# A small binder against a putative triphosphatase from Exiguobacterium

A methionine sits amid the hydrophobic side chains of a helix near the C-terminus of our target, a putative RNA/thiamine triphosphatase from Exiguobacterium. A 63-residue minibinder meets this region with its own helix and strands.

Target: MTQEVEIEFKSMLTKDEYETLLRAYQLDDQVRWQANDYFDTPSFQLKANGAALRIREKKHGQVLTLKQPNEVGLLETHATITEDEAEDLFKYGIIHDEQMKQALAPFQLNAPLEHLGRLETNRAELQTEDGLLVLDESHYLETTDYEIEFEVTNEEEGKRAFEGLLEKHGLPYRPAKNKIVRFMELKISRLEG

Starting binder: QEPEYETFPFRFPDSDSDGEFTFFDMLDVLKKHLKNGWYISGYDTESDDDNGYTTLYVTFRKN

That methionine is target M184. All structures and binding outcomes here are computed, not measured. Mutations are always in the binder, and each trial starts from, and is compared with, the parent, the best design so far.

## Around the target's methionine

Trial 1 makes D14N, at a loop residue grazing target E8, K10 and N178, and L56A, at a strand leucine resting on target M184 and E185. The predicted effect on binding is detrimental. N14 remains peripheral, while A56 has no lasting contact, so the lost hydrophobic bulk is the likelier cause.

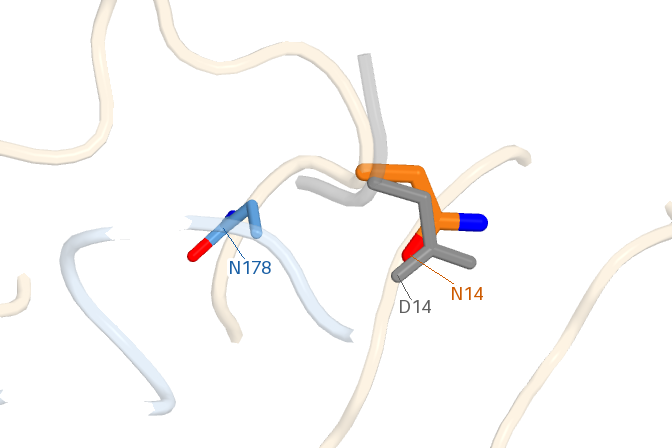
D14N beside target N178, with the old side chain gray, the new one orange and target residues blue. Dashes in these pictures mark polar contacts in a single prediction; the discussion ignores those that don't recur across predictions.

Trial 2 pairs E20F with L27A. E20 lies against target Y38 and A52 and forms a salt bridge with K67; L27 nestles among target F44, L116, M184 and K187. On this prediction, binding would be much weaker. F20 keeps its neighbors and adds target R54 but cannot pair charges, and A27 reaches only F44. Either loss could be responsible.

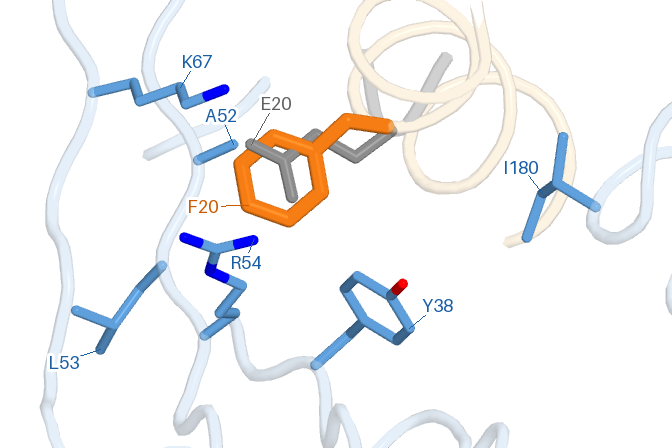
E20F among target Y38, A52, R54 and K67.

## The binder's helix and its neighbors

Trial 3 combines D14H, D16E, D18Q and D28V. Beside the peripheral D14, D16 sits near the like charges of target E8, E149 and E151, while D18 and D28 pair with target K67 and K47, respectively. Predicted affinity falls sharply. No reliable binding arrangement emerges, though removing the acidic partners of those lysines plausibly contributes.

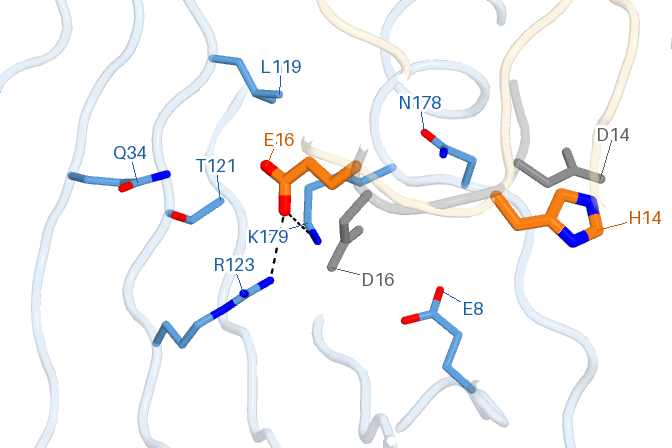
D16E and D14H near target E8, N178 and K179.

Trial 4 makes E20K, F23K, T54I and L56F. E20 pairs with target K67, and F23 lies among target Y38, I180, F183 and M184; T54 touches target V181, and L56 meets M184 and E185. Recognition is expected to deteriorate severely. The binder cannot be placed with confidence. I suspect the lysines, one facing a positive charge and the other a hydrophobic pocket, but neither is isolated.

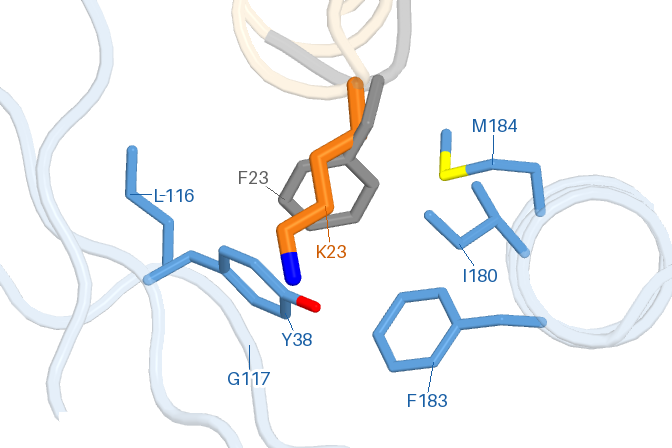
F23K overlaid on the parent's pose, among target Y38, I180, F183 and M184.

Trial 5 brings D16F, F21Y, Y39L and I40T. D16 faces target acids, F21 covers target G50, A51, A52 and L74, and Y39 brushes target G193. I40 rests on target I188, L191 and E192, with a backbone hydrogen bond to G193. The computed verdict is strongly destabilizing for binding. F16 finds target Y38, L119 and I180, Y21 shifts to target K47, and L39 loses contact. T40 keeps I188 but trades the G193 bond for bonds to the L191 and E192 backbone. These shifts suggest a poorer overall fit.

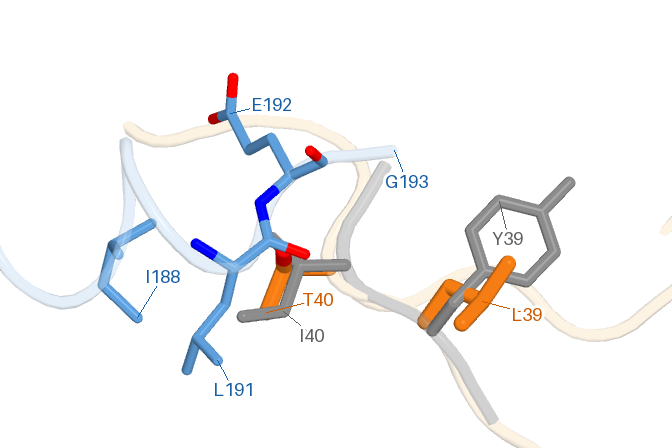
I40T and Y39L beside target I188, L191, E192 and G193.

Trial 6 makes D14N and G42S, at residues that only skim the target, D14 near N178 and G42 near E192. Modelled binding stays about where it is. Both replacements remain marginal, and the apparent tolerance of D14N points to L56A as the liability in trial 1.

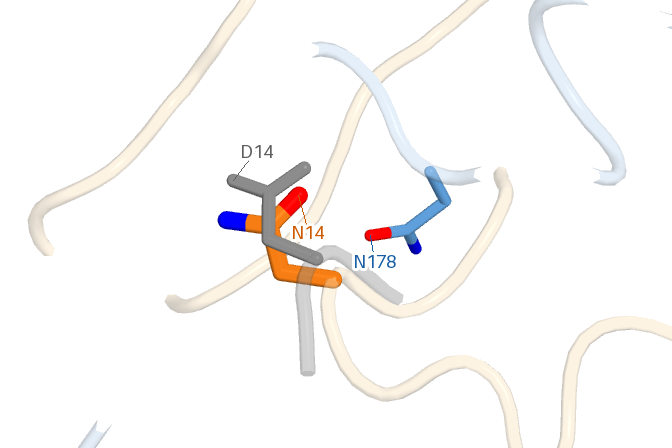
D14N next to target N178.

## Aromatic side chains and the interface rim

Trial 7 combines F12A, G19W, F21V and F23V. F12 covers target I180, V181 and M184, G19 grazes I180, F21 lies over target G50 to A52, and F23 fills the pocket beside target F183. The predicted effect is highly detrimental. There is no trustworthy pose to inspect, but shrinking F12 and F23 could hollow out the interface, and tryptophan might crowd it.

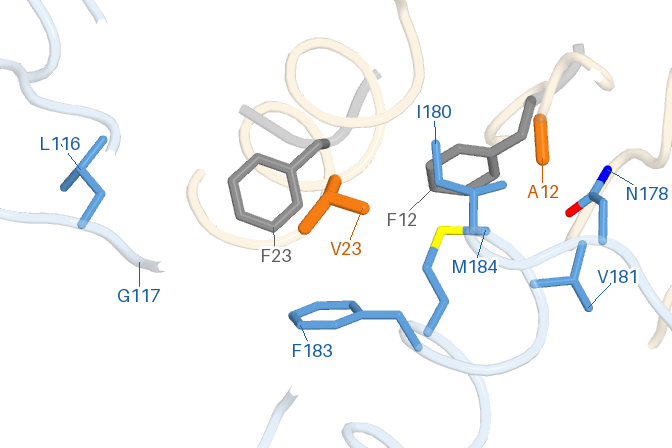
F23V and F12A near target I180, V181, F183 and M184.

Trial 8 makes F12E, D25G, L27R and D28N. F12 and L27 both touch target M184, while D25 and D28 form salt bridges with target K47. The prediction is for far weaker binding. No convincing complex forms in the calculation, perhaps because charges enter hydrophobic sites just as K47 loses its acidic partners.

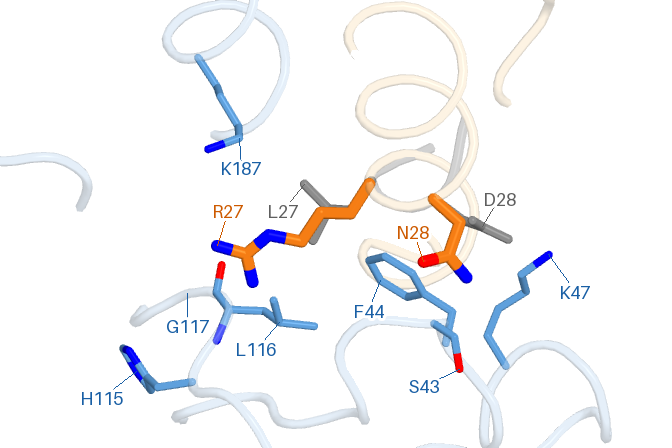
L27R and D28N overlaid on the parent's pose, near target F44, K47, L116 and K187.

Trial 9 introduces F12Y, S15N, D16F and Y43F. F12 sits on target I180, V181 and M184, S15 brushes target N178, D16 faces the acidic cluster, and Y43 lies along target I188, S189 and E192. Computed affinity drops steeply. The pose is too uncertain to explain why. D16F also appeared in trial 5, which makes it a suspect, no more.

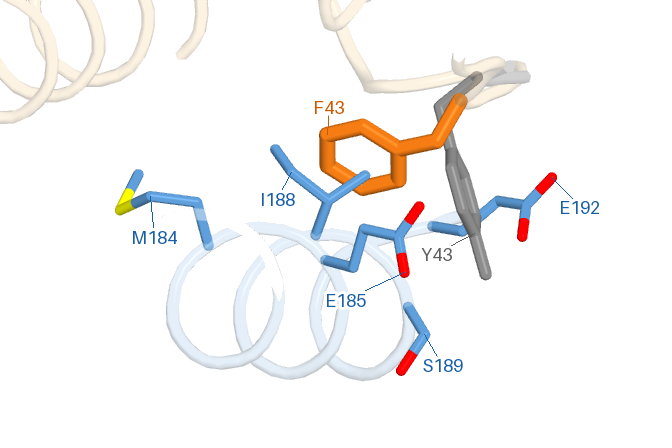
Y43F overlaid on the parent's pose, beside target E185, I188, S189 and E192.

Trial 10 makes F12W, S15D, L34Q and Y39A. F12 covers the patch around target V181, whereas S15, L34 and Y39 just reach target N178, L191 and G193, respectively. Recognition should, by this prediction, deteriorate greatly. W12 keeps the same partners, Q34 stays marginal, and D15 and A39 make no lasting contact. These modest changes do not explain so large a loss.

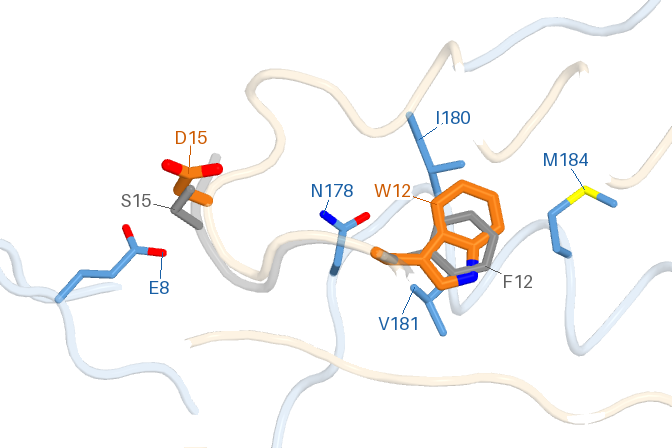
F12W and S15D near target N178, I180, V181 and M184.

Trial 11 pairs F23M, in the pocket formed by target Y38, I180, F183 and M184, with D49K, at a loop residue with no persistent target contact. The computed verdict is stabilizing for binding, and this variant becomes the parent. M23 keeps those pocket contacts and K49 stays off the interface. Flexible, nonpolar methionine may fit more comfortably than a rigid ring, though an indirect effect of D49K remains possible.

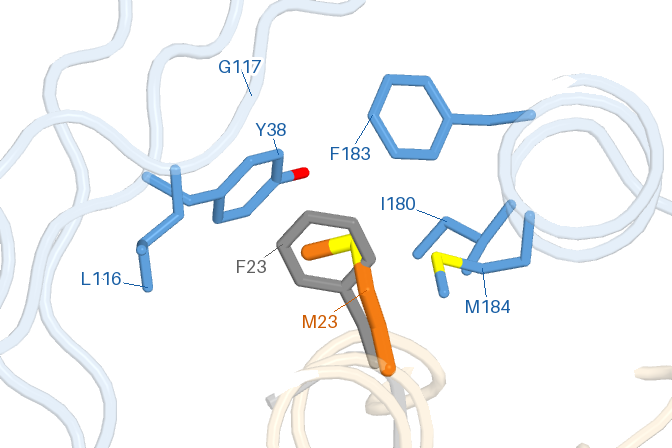
F23M among target Y38, I180, F183 and M184.

## The strand edge and the target's basic patch

Trial 12 combines G19A, I40V, Y43H and T45S. G19 grazes target I180, I40 rests on target I188, L191 and E192, and Y43 spans target E185, I188, S189 and E192. T45 touches target K177 and hydrogen-bonds to E185. Predicted binding goes up, and these mutations join F23M and D49K in the parent.

A19 now settles against I180, and V40 preserves the isoleucine's contacts, including the backbone bond to target G193. H43 hydrogen-bonds to E192, and S45 to K177. Binder D18 loses its salt bridge with target K67, but S17 bonds to that lysine, and E20 gains a hydrogen bond to target Y38 and a salt bridge with R54. Snugger packing and better-placed polar groups may share the credit.

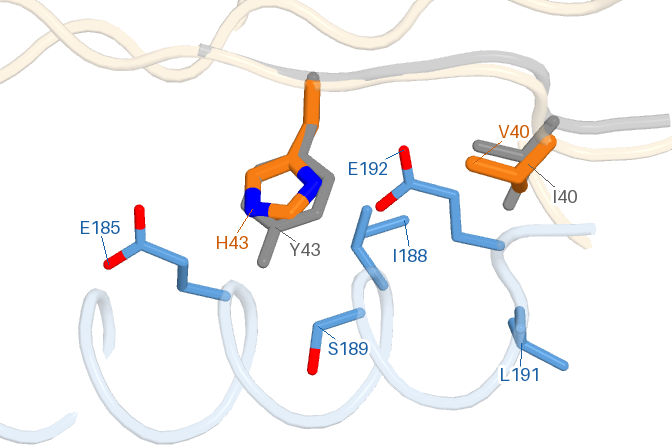
I40V and Y43H beside target I188, S189, L191 and E192.

Trial 13 makes S17E and F21S. S17 hydrogen-bonds to target K67, and F21 covers target G50, A51, A52, K67 and L74. The predicted effect is roughly neutral, so the parent stays. E17 forms salt bridges with target R54, R56 and K67, while S21 loses contact. Either a gain offsets a loss, or neither matters much.

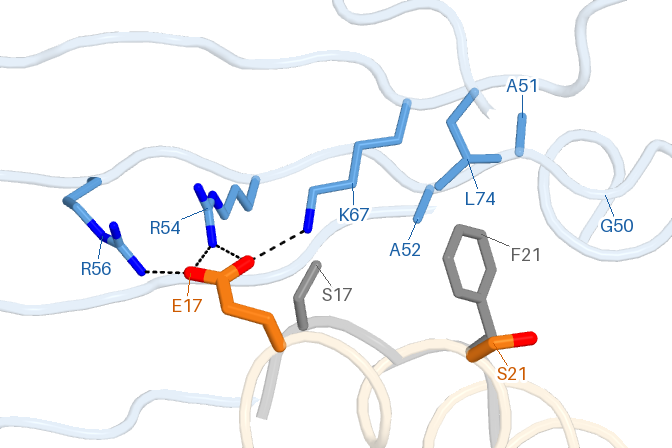
F21S and S17E near target A52, R54, R56, K67 and L74.

Trial 14 pairs S17E, again replacing the serine bonded to target K67, with G42S, at the glycine skimming target E192. On this prediction, binding would be little different, and neither mutation is kept. E17 makes the same salt bridges and S42 remains marginal. The cost of stripping water from the charges may cancel their attraction. Since retaining F21 brings no clear advantage over trial 13, its ring seems dispensable, at least alongside E17.

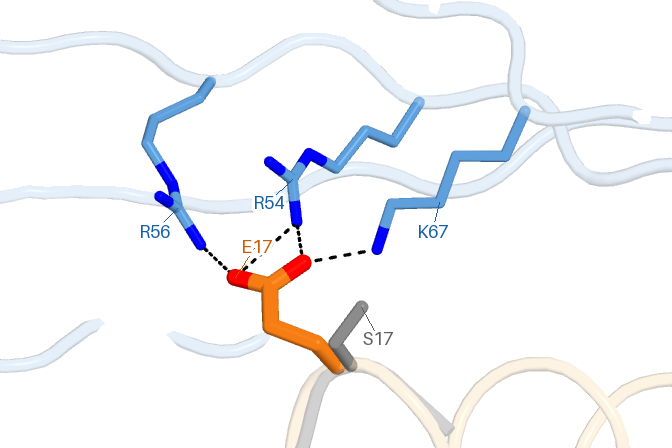
S17E facing target R54, R56 and K67.

Trial 15 makes E20L, L30A, L34W and V40Q. E20 bonds to target Y38, R54 and K67, L30 touches target I188, and L34 brushes target L191. V40 meets I188, L191 and E192 and bonds to the target's G193 backbone. Expected affinity decreases sharply. L20 keeps only packing against target Y38 and I180, A30 and W34 make no lasting contact, and Q40 retains just L191. Losing both the salt bridges and the cover over I188 probably contributes.

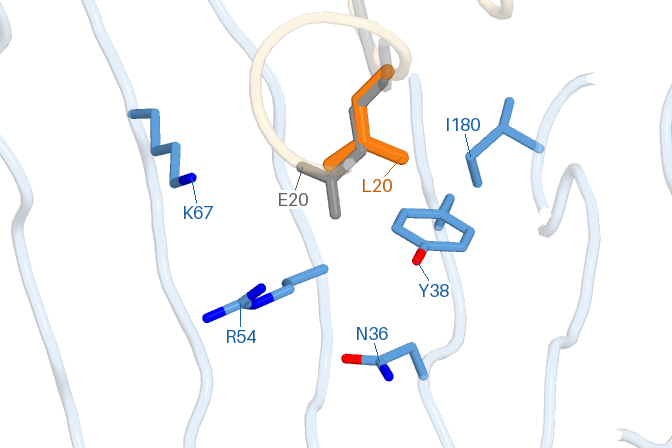
E20L among target Y38, R54, K67 and I180.

## What this target wants

The best design comes from trial 12 and carries G19A, F23M, I40V, Y43H, T45S and D49K. Its interface is confidently modelled, and it is predicted to bind better than the starting design.

Final binder: QEPEYETFPFRFPDSDSDAEFTMFDMLDVLKKHLKNGWYVSGHDSESDKDNGYTTLYVTFRKN

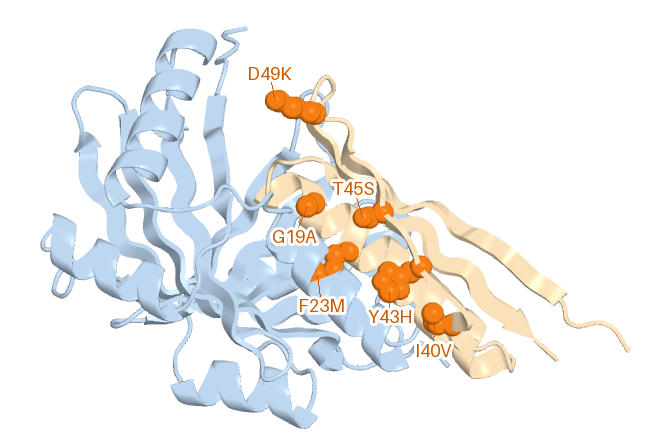
The final complex, with the target pale blue, the binder pale orange and side chains that differ from the start as orange spheres.

The predictions favor hydrophobic cover along target I180, V181, M184 and I188, supplied by binder F12, A19, M23, M26, L27, L30, V40, L56 and V58, with F24 against target Y38 and L116. Around it, they favor acids at binder positions 20, 25 and 28, facing target R54, K67 and K47. The best design also keeps the backbone bond from V40 to target G193 and places the polar H43 and S45 by target E192 and K177.

Binder positions 14, 17, 21 and 42 appear to tolerate some change, though extra salt bridges from position 17 bring no clear predicted gain. The predictions argue against trimming L27 or L56, putting charges in the hydrophobic core, removing the acid at 20, or making position 40 polar. Every replacement of F12 also came in a variant predicted to be far worse. Because mutations arrived in groups, these are leanings rather than proven single-residue effects.